The target is a terminase from a viral metagenome, possibly a single domain of it: MEDLILAKAGLGTIANSCQEEGMDTPEWVVDKLTLVSAEITNRNRADLQKRLRMLRAQEMADATPSERRRKRAQEIAELEKKLG

The starting binder is a nanobody, with residues numbered sequentially along the chain: QVQLVESGGGLVQAGDSLRLSCAASGRLGDGVLIGWFRQALGKEREFVAVILWSEGVTYYTDSVKGRFTISRDNAKNTVYLQMNSLKPEDTAVYYCARNGPVLSLSVRNEESYAYWGQGTQVTVSS

Structure prediction before any mutation:
Amino acid sequence: MEDLILAKAGLGTIANSCQEEGMDTPEWVVDKLTLVSAEITNRNRADLQKRLRMLRAQEMADATPSERRRKRAQEIAELEKKLG
Amino acid sequence: QVQLVESGGGLVQAGDSLRLSCAASGRLGDGVLIGWFRQALGKEREFVAVILWSEGVTYYTDSVKGRFTISRDNAKNTVYLQMNSLKPEDTAVYYCARNGPVLSLSVRNEESYAYWGQGTQVTVSS
Repeated sequence: MEDLILAKAGLGTIANSCQEEGMDTPEWVVDKLTLVSAEITNRNRADLQKRLRMLRAQEMADATPSERRRKRAQEIAELEKKLG
Repeated sequence: QVQLVESGGGLVQAGDSLRLSCAASGRLGDGVLIGWFRQALGKEREFVAVILWSEGVTYYTDSVKGRFTISRDNAKNTVYLQMNSLKPEDTAVYYCARNGPVLSLSVRNEESYAYWGQGTQVTVSS
């Protein structure tokens, strides 16, 4: 994930510089941005789904105090909203 | 002109929560990183977290993962750092930073960031 964020920032800076100069962004930059953005989205979604599965499994197995259950339910709700 | 203004620092007790804000001026588009760094007294400034503005995707240093959450409000041009379960070790001046036109080899390197706020003090007492 870290390297993908860096790549997006670098390519985006090139695109912004072209736009500021009134130039078209080179097609290879547009193509690379598309690929990097898609991979970022796929990796981020996979991480959130993994976290959601872990929290649901823990809630089903957990006989702990209701405060821990409330915090977990809140995080589950937040992840479900992000995953839409 | 790019300007960054941090706010929300203060004195809290261990276990407390605190939310920092970084209000950014100027355009925040594709390729913009907003990061949080911190500097404890007598130590080097260290990376805390970063958000990629366009996608809202985040990356954290290990010591804060699961306790800190970086987020953005697109309408307010503002980045937040929600700090939960604070420890005395989190005591530092917190800076927000924005990348410049030339990036270093990592989003964790301060050399990737050209624009810095003035900092806000966070003090966590035991």

All structures here were computed, and every effect comes from comparing predictions rather than from a measurement.

With Asp30→Ile and Leu33→Ile introduced into CDR1, the binder's predicted affinity for the target rose. Asp30 had offered only a backbone hydrogen bond to the target's Asn16. Ile30 kept that bond and also rested its side chain against the target's Lys8 and Leu33. Binder position 33 sat against the target's Ala9 before and after, while the binder's Leu52 picked up a contact with Ile5. The added nonpolar contact plausibly helped, though the paired swaps could not be judged separately here. This became the working design.

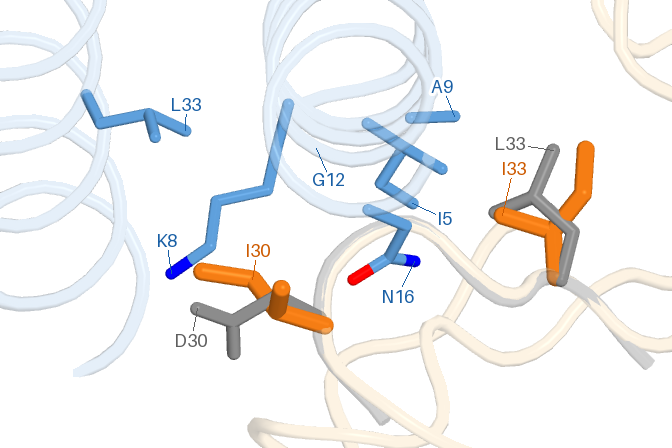
Asp30→Ile and Leu33→Ile near the target's Lys8, Ala9, Asn16 and Leu33, with old side chains in gray, new ones in orange and target residues in blue. Throughout, dashed lines are the polar contacts of just the one model drawn; the discussion ignores those that don't recur across predictions.

The outcome of Leu52→Glu, in CDR2, was a loss in predicted engagement of the target. Leucine had lain against the target's Ile5 and Lys8. Glutamate kept only the Lys8 contact, without forming a salt bridge, and the binder's Ile30, Glu55 and Val57 each lost a contact too. A carboxylate is costly to strip of water and a poor partner for isoleucine, which may explain the drop. Leu52 stayed.

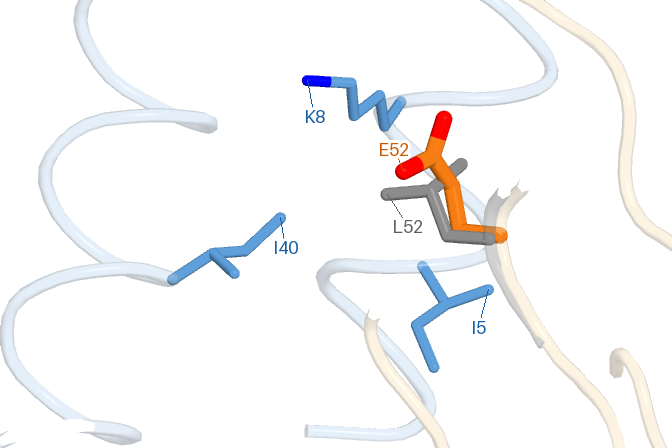
Leu52→Glu with the target's Ile5, Lys8 and Ile40.

For modelled binding, the pairing of Tyr59→His in CDR2 with Leu105→His in CDR3 was beneficial. Like the tyrosine before it, His59 lay against the target's Glu2 and hydrogen-bonded to it. Position 105 only grazed the target's Leu6 with either side chain. The contacts therefore did not explain the gain or show which swap produced it. Both histidines joined the working design.

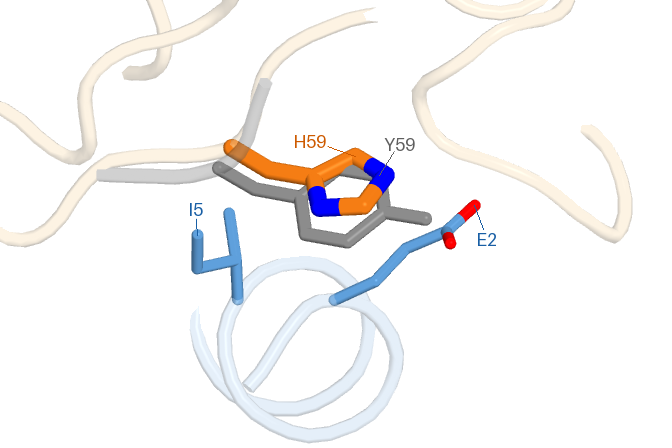
Tyr59→His with the target's Glu2 and Ile5.

Next came Asn109→Asp in CDR3, and the computed verdict was neutral. Neither residue made lasting contact with the target, so the added negative charge had no obvious partner to attract or repel. The working design kept Asn109.

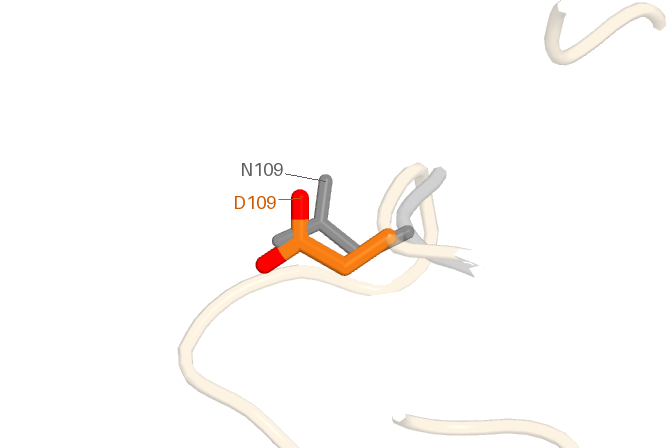
Asn109→Asp, with no target residue close enough to be drawn.

It seemed that Gly31→Ala in CDR1, together with His59→Tyr, left predicted affinity far lower. Gly31 had lightly brushed the target's Lys8, Ala9, Gly12 and Thr13, whereas alanine pressed against Gly12 and Thr13. Meanwhile the binder's Ile30 lost its backbone bond to Asn16, and its Glu55 lost touch with Ile40. Tyr59 met the target's Glu2 just as histidine had. Even a methyl group may be too much where the loop runs so close to the target helix, although the tyrosine could have shared the blame. Neither swap was kept.

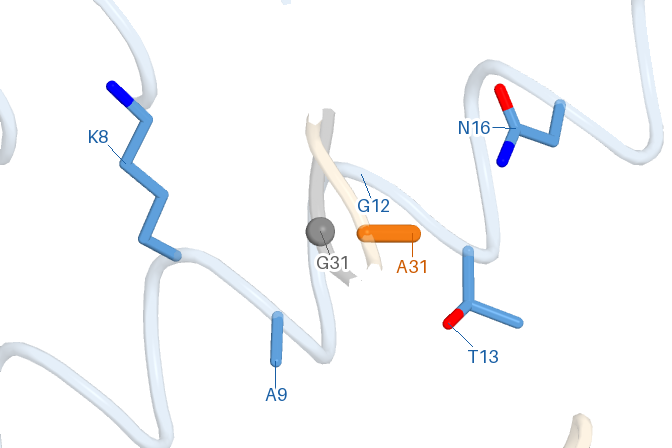
Gly31→Ala with the target's Lys8, Ala9, Gly12, Thr13 and Asn16.

With Gly31→Thr and the CDR3 swap Leu103→Arg in place, predicted affinity fell sharply. The variant could not be placed reliably on the target, so there were no new contacts to read. In the working design, Leu103 covered the target's Leu6 and Ala9, a nonpolar patch that would seem ill suited to a long, charged arginine. Threonine also added bulk where glycine had sat close to the helix. Either could have been responsible, and both were dropped.

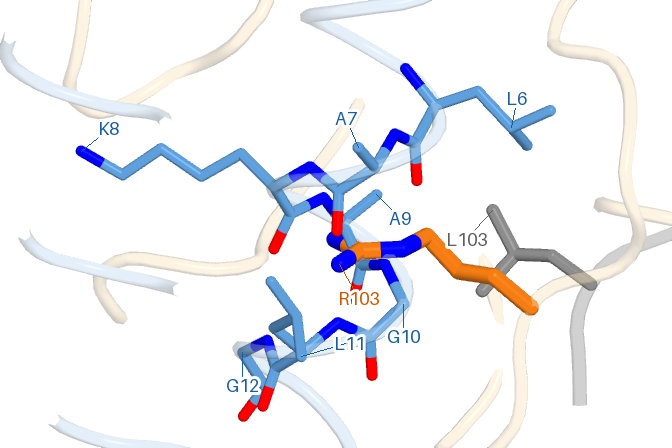
Leu103→Arg, with the variant laid onto the earlier design's pose, near the target's Leu6, Ala9 and Gly10.

The outcome of combining Glu55→Gln in CDR2 with Leu103→Asn was a large loss in modelled engagement. The binder shifted on the target, and Asn103 found no stable contact to replace leucine's hold on Leu6 and Ala9. Glu55 had formed a salt bridge with the target's Lys8 and leaned on Ile40, while Gln55 now only hydrogen-bonded to Ser37. The binder's Ile30 also lost its bond to Asn16, and its Val107 came away from Ile5. The working design was left as it was.

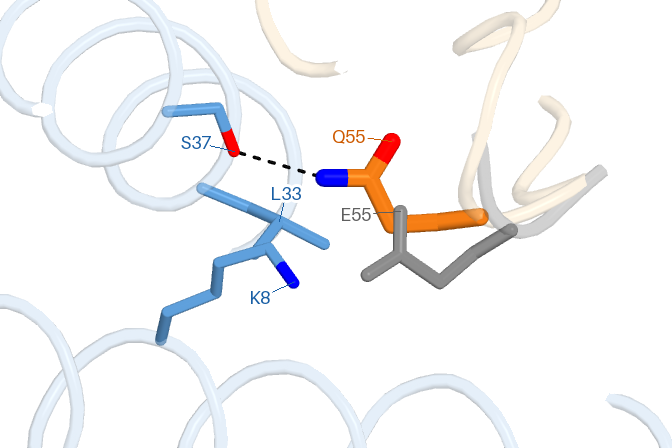
Glu55→Gln, with the old binder laid onto the new pose, near the target's Lys8, Leu33 and Ser37.

On its own, Glu55→Gln was beneficial for predicted binding. Glutamine gave up the salt bridge but hydrogen-bonded to the target's Lys8, Thr41 and the backbone of Ser37, while nestling against Ser37 and Ile40. The binder's Ser54 also gained a hydrogen bond to Lys8. An amide can both donate and accept hydrogen bonds, whereas a carboxylate only accepts them, which probably made glutamine the better match. The result also pointed to Asn103 as the likely cause of the previous design's drop. Gln55 was carried forward.

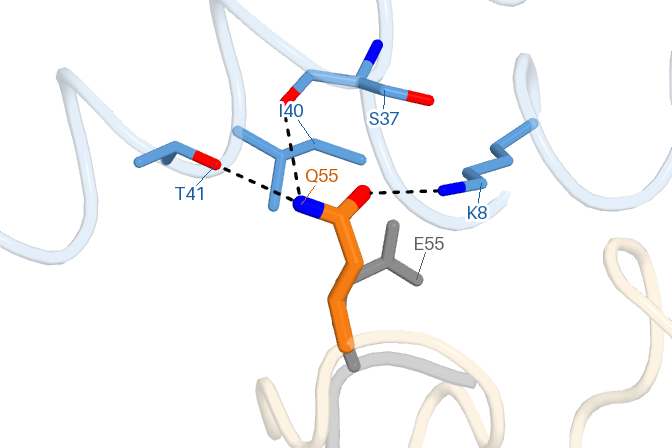
Glu55→Gln with the target's Lys8, Ser37, Ile40 and Thr41.

The following design paired Gln55→Glu with His59→Tyr, and the predicted verdict was a loss. Glutamate restored the salt bridge to the target's Lys8, but the hydrogen bonds to Thr41 and the Ser37 backbone disappeared, as did the link from the binder's Ser54 to Lys8. Position 59 again held the target's Glu2 in the same way. The visible changes thus centred on position 55, though tyrosine's share was unknown. Gln55 and His59 remained.

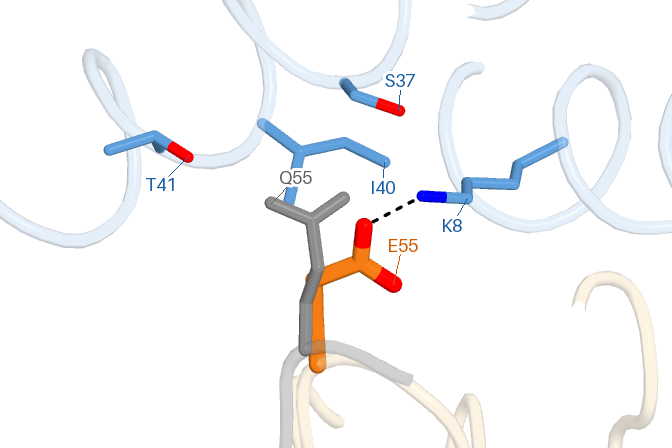
Gln55→Glu with the target's Lys8, Ser37, Ile40 and Thr41.

It appeared that Ser54→Asp in CDR2, along with Asn109→Asp, left modelled affinity higher. Serine's hydrogen bond to the target's Lys8 became a salt bridge, while position 109 still had no settled contact. Since Asn109→Asp alone had been neutral in an earlier design, Asp54 was the likely source of the gain. The lysine now had a negative partner at position 54, with Gln55 still supplying its hydrogen bonds next door. Both aspartates entered the working design.

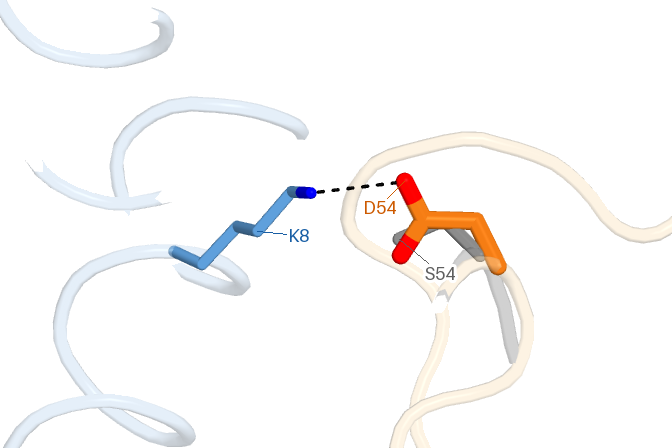
Ser54→Asp with the target's Lys8.

With Ile30→Asp and His59→Tyr introduced, predicted affinity fell. Aspartate merely skimmed the target's Gly12 and Asn16, giving up isoleucine's contacts with the target's Lys8 and Leu33 as well as the backbone bond to Asn16. Tyr59 once more preserved the contacts with Glu2. The result fitted a preference for a nonpolar side chain at position 30, though the accompanying tyrosine prevented a firm assignment. Neither swap was adopted.

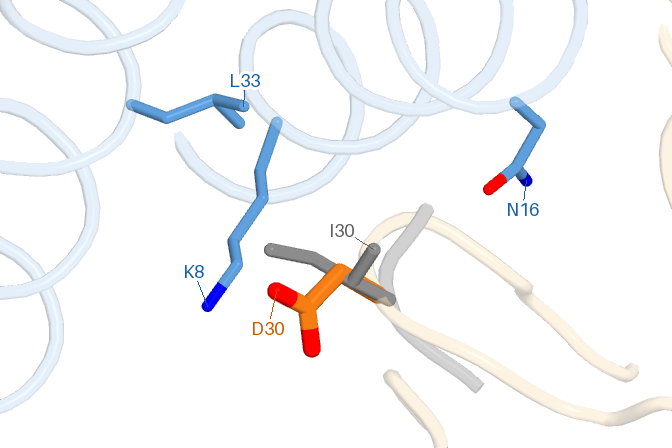
Ile30→Asp with the target's Lys8, Asn16 and Leu33.

The outcome of Pro101→Asp, in CDR3, was essentially no change in computed engagement. Both residues hydrogen-bonded to the target's Thr13 through their backbone. A main-chain bond can survive a very different side chain as long as the loop holds its shape, which was probably the case here. The working design retained proline.

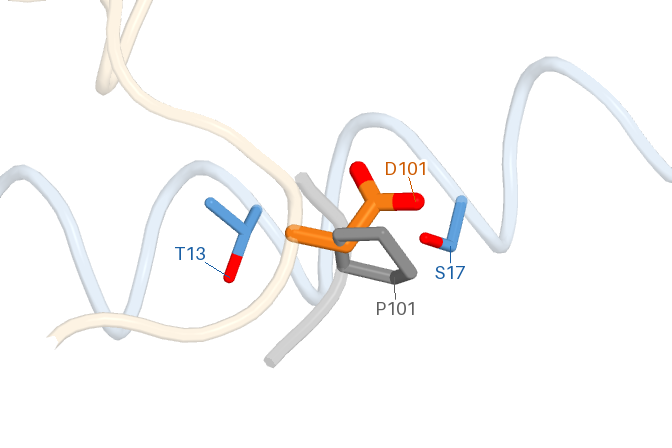
Pro101→Asp with the target's Thr13 and Ser17.

For predicted binding, Ile33→Val combined with Leu52→His was strongly detrimental. No trustworthy arrangement of the complex emerged. In the working design, Ile33 had made only glancing contact with the target's Ile5 and Ala9, while Leu52 sat firmly against Ile5 and Lys8. Given the earlier loss with glutamate, a polar ring at position 52 was the more natural suspect, but the smaller valine was not cleared. Both swaps were discarded.

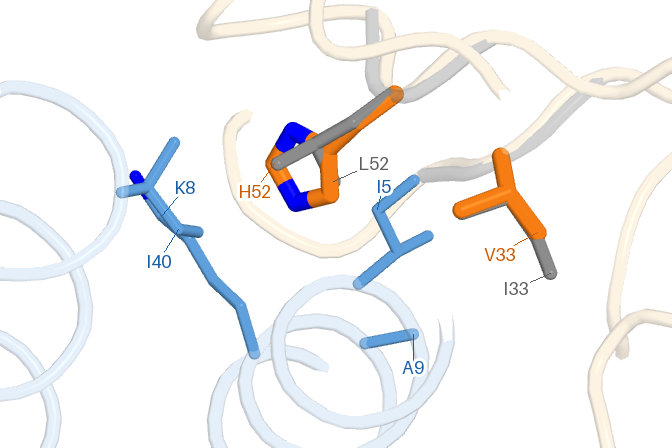
Leu52→His and Ile33→Val, with the variant laid onto the earlier design's pose, near the target's Ile5, Lys8, Ala9 and Ile40.

Then Gln55→Glu was tried by itself, and the modelled verdict was a loss. Glutamate formed a salt bridge with the target's Lys8, touched Ile40 and hydrogen-bonded to Ser37, but lacked glutamine's bonds to Thr41 and the Ser37 backbone. With no second swap to cloud the comparison, the neutral amide again came out ahead. Crowding a negative charge beside the binder's Asp54 may have added to the cost. Gln55 stayed.

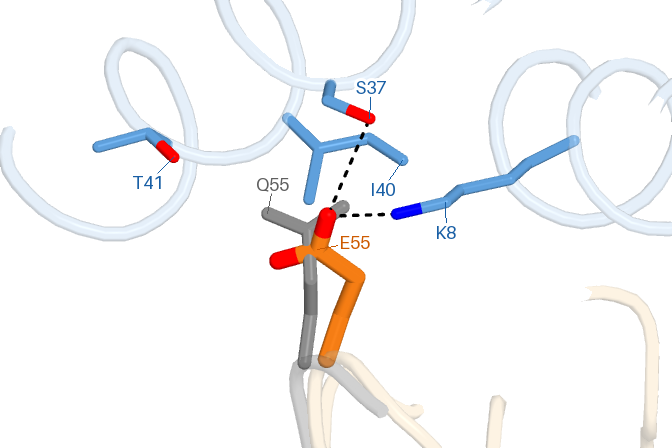
Gln55→Glu with the target's Lys8, Ser37, Ile40 and Thr41.

It seemed that Ile30→Pro with Asp54→His left predicted affinity much lower. The binder's position on the target became too uncertain to interpret. Proline restricts the backbone and has no amide hydrogen, so it may have disturbed the loop where Ile30 met the target's Lys8, Asn16 and Leu33. Histidine removed the negative charge that had paired with Lys8. The two effects could not be separated, and neither swap was kept.

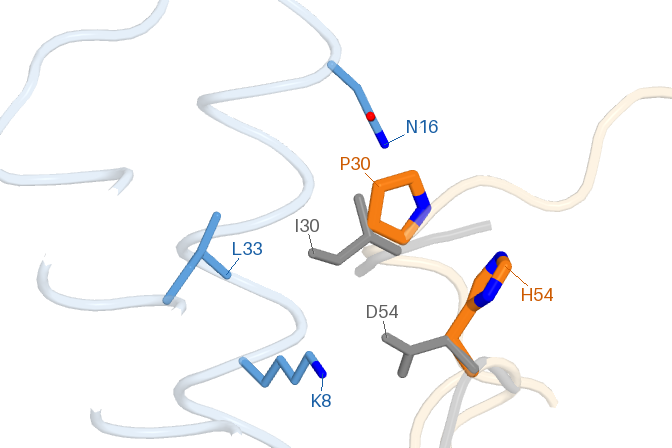
Ile30→Pro and Asp54→His, with the variant laid onto the earlier design's pose, near the target's Lys8, Asn16 and Leu33.

With Ile33→Leu introduced into the binder, predicted affinity held about steady. Leucine settled against the target's Ala9, which isoleucine had only brushed. Elsewhere, the binder's Ile30 lost its contacts with Lys8 and Asn16, and its Leu52 lost Ile5, yet these losses carried no clear penalty. Position 33 apparently accepted either isomer, suggesting that the very first gain owed more to Ile30. The working design kept Ile33.

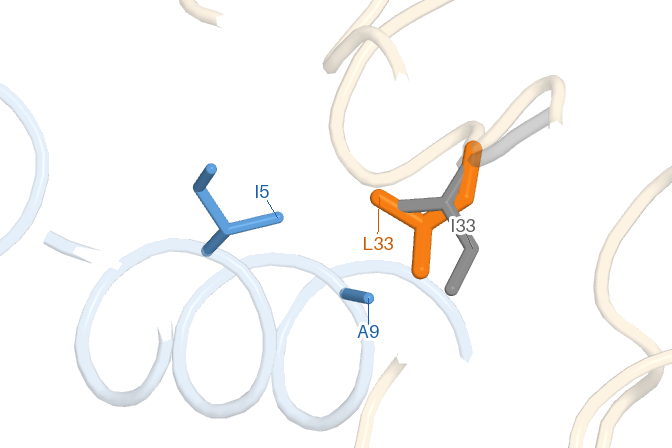
Ile33→Leu with the target's Ile5 and Ala9.

The best design overall was therefore the one completed by Ser54→Asp and Asn109→Asp, which also carried Asp30→Ile, Leu33→Ile, Glu55→Gln, Tyr59→His and Leu105→His. It was predicted to bind far better than the starting nanobody, with a confidently modelled interface.

Its sequence was: QVQLVESGGGLVQAGDSLRLSCAASGRLGIGVIIGWFRQALGKEREFVAVILWDQGVTHYTDSVKGRFTISRDNAKNTVYLQMNSLKPEDTAVYYCARNGPVLSHSVRDEESYAYWGQGTQVTVSS

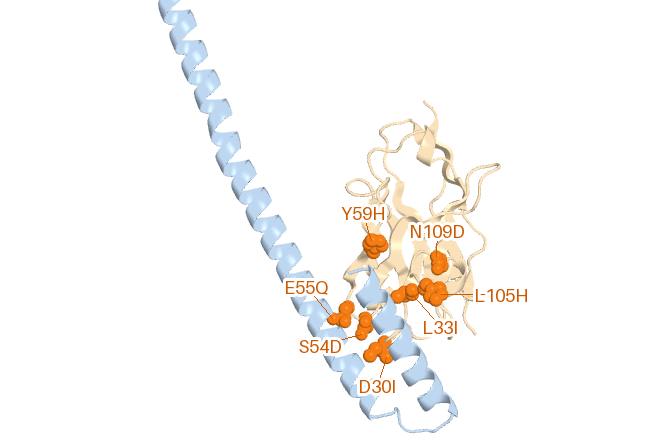
The whole final complex, with the target in pale blue, the binder in pale orange and the side chains that differ from the start as orange spheres.

Against this target, the predictions favored nonpolar side chains over the exposed helical faces: binder Leu52 on Ile5 and Lys8, Leu103 on Leu6 and Ala9, and Ile30 on the target's Lys8 and Leu33. The binder's Val57 and Val107 extended that cover but were never varied. Among polar contacts, they favored an acidic Asp54 for the target's Lys8, beside a neutral Gln55 bonding to Lys8, Ser37 and Thr41. The target's Glu2 was held by the binder's His59, Ser106, Val107 and Arg108, although histidine's advantage over tyrosine was never isolated. Binder positions 33, 101 and 109 tolerated the single swaps tried there.

The predictions argued most clearly against glutamate at binder positions 52 and 55. With less certainty, because the swaps came in pairs, they also disfavored polar or charged residues at 103, anything larger than glycine at 31, aspartate or proline at 30, and histidine at 52 or 54.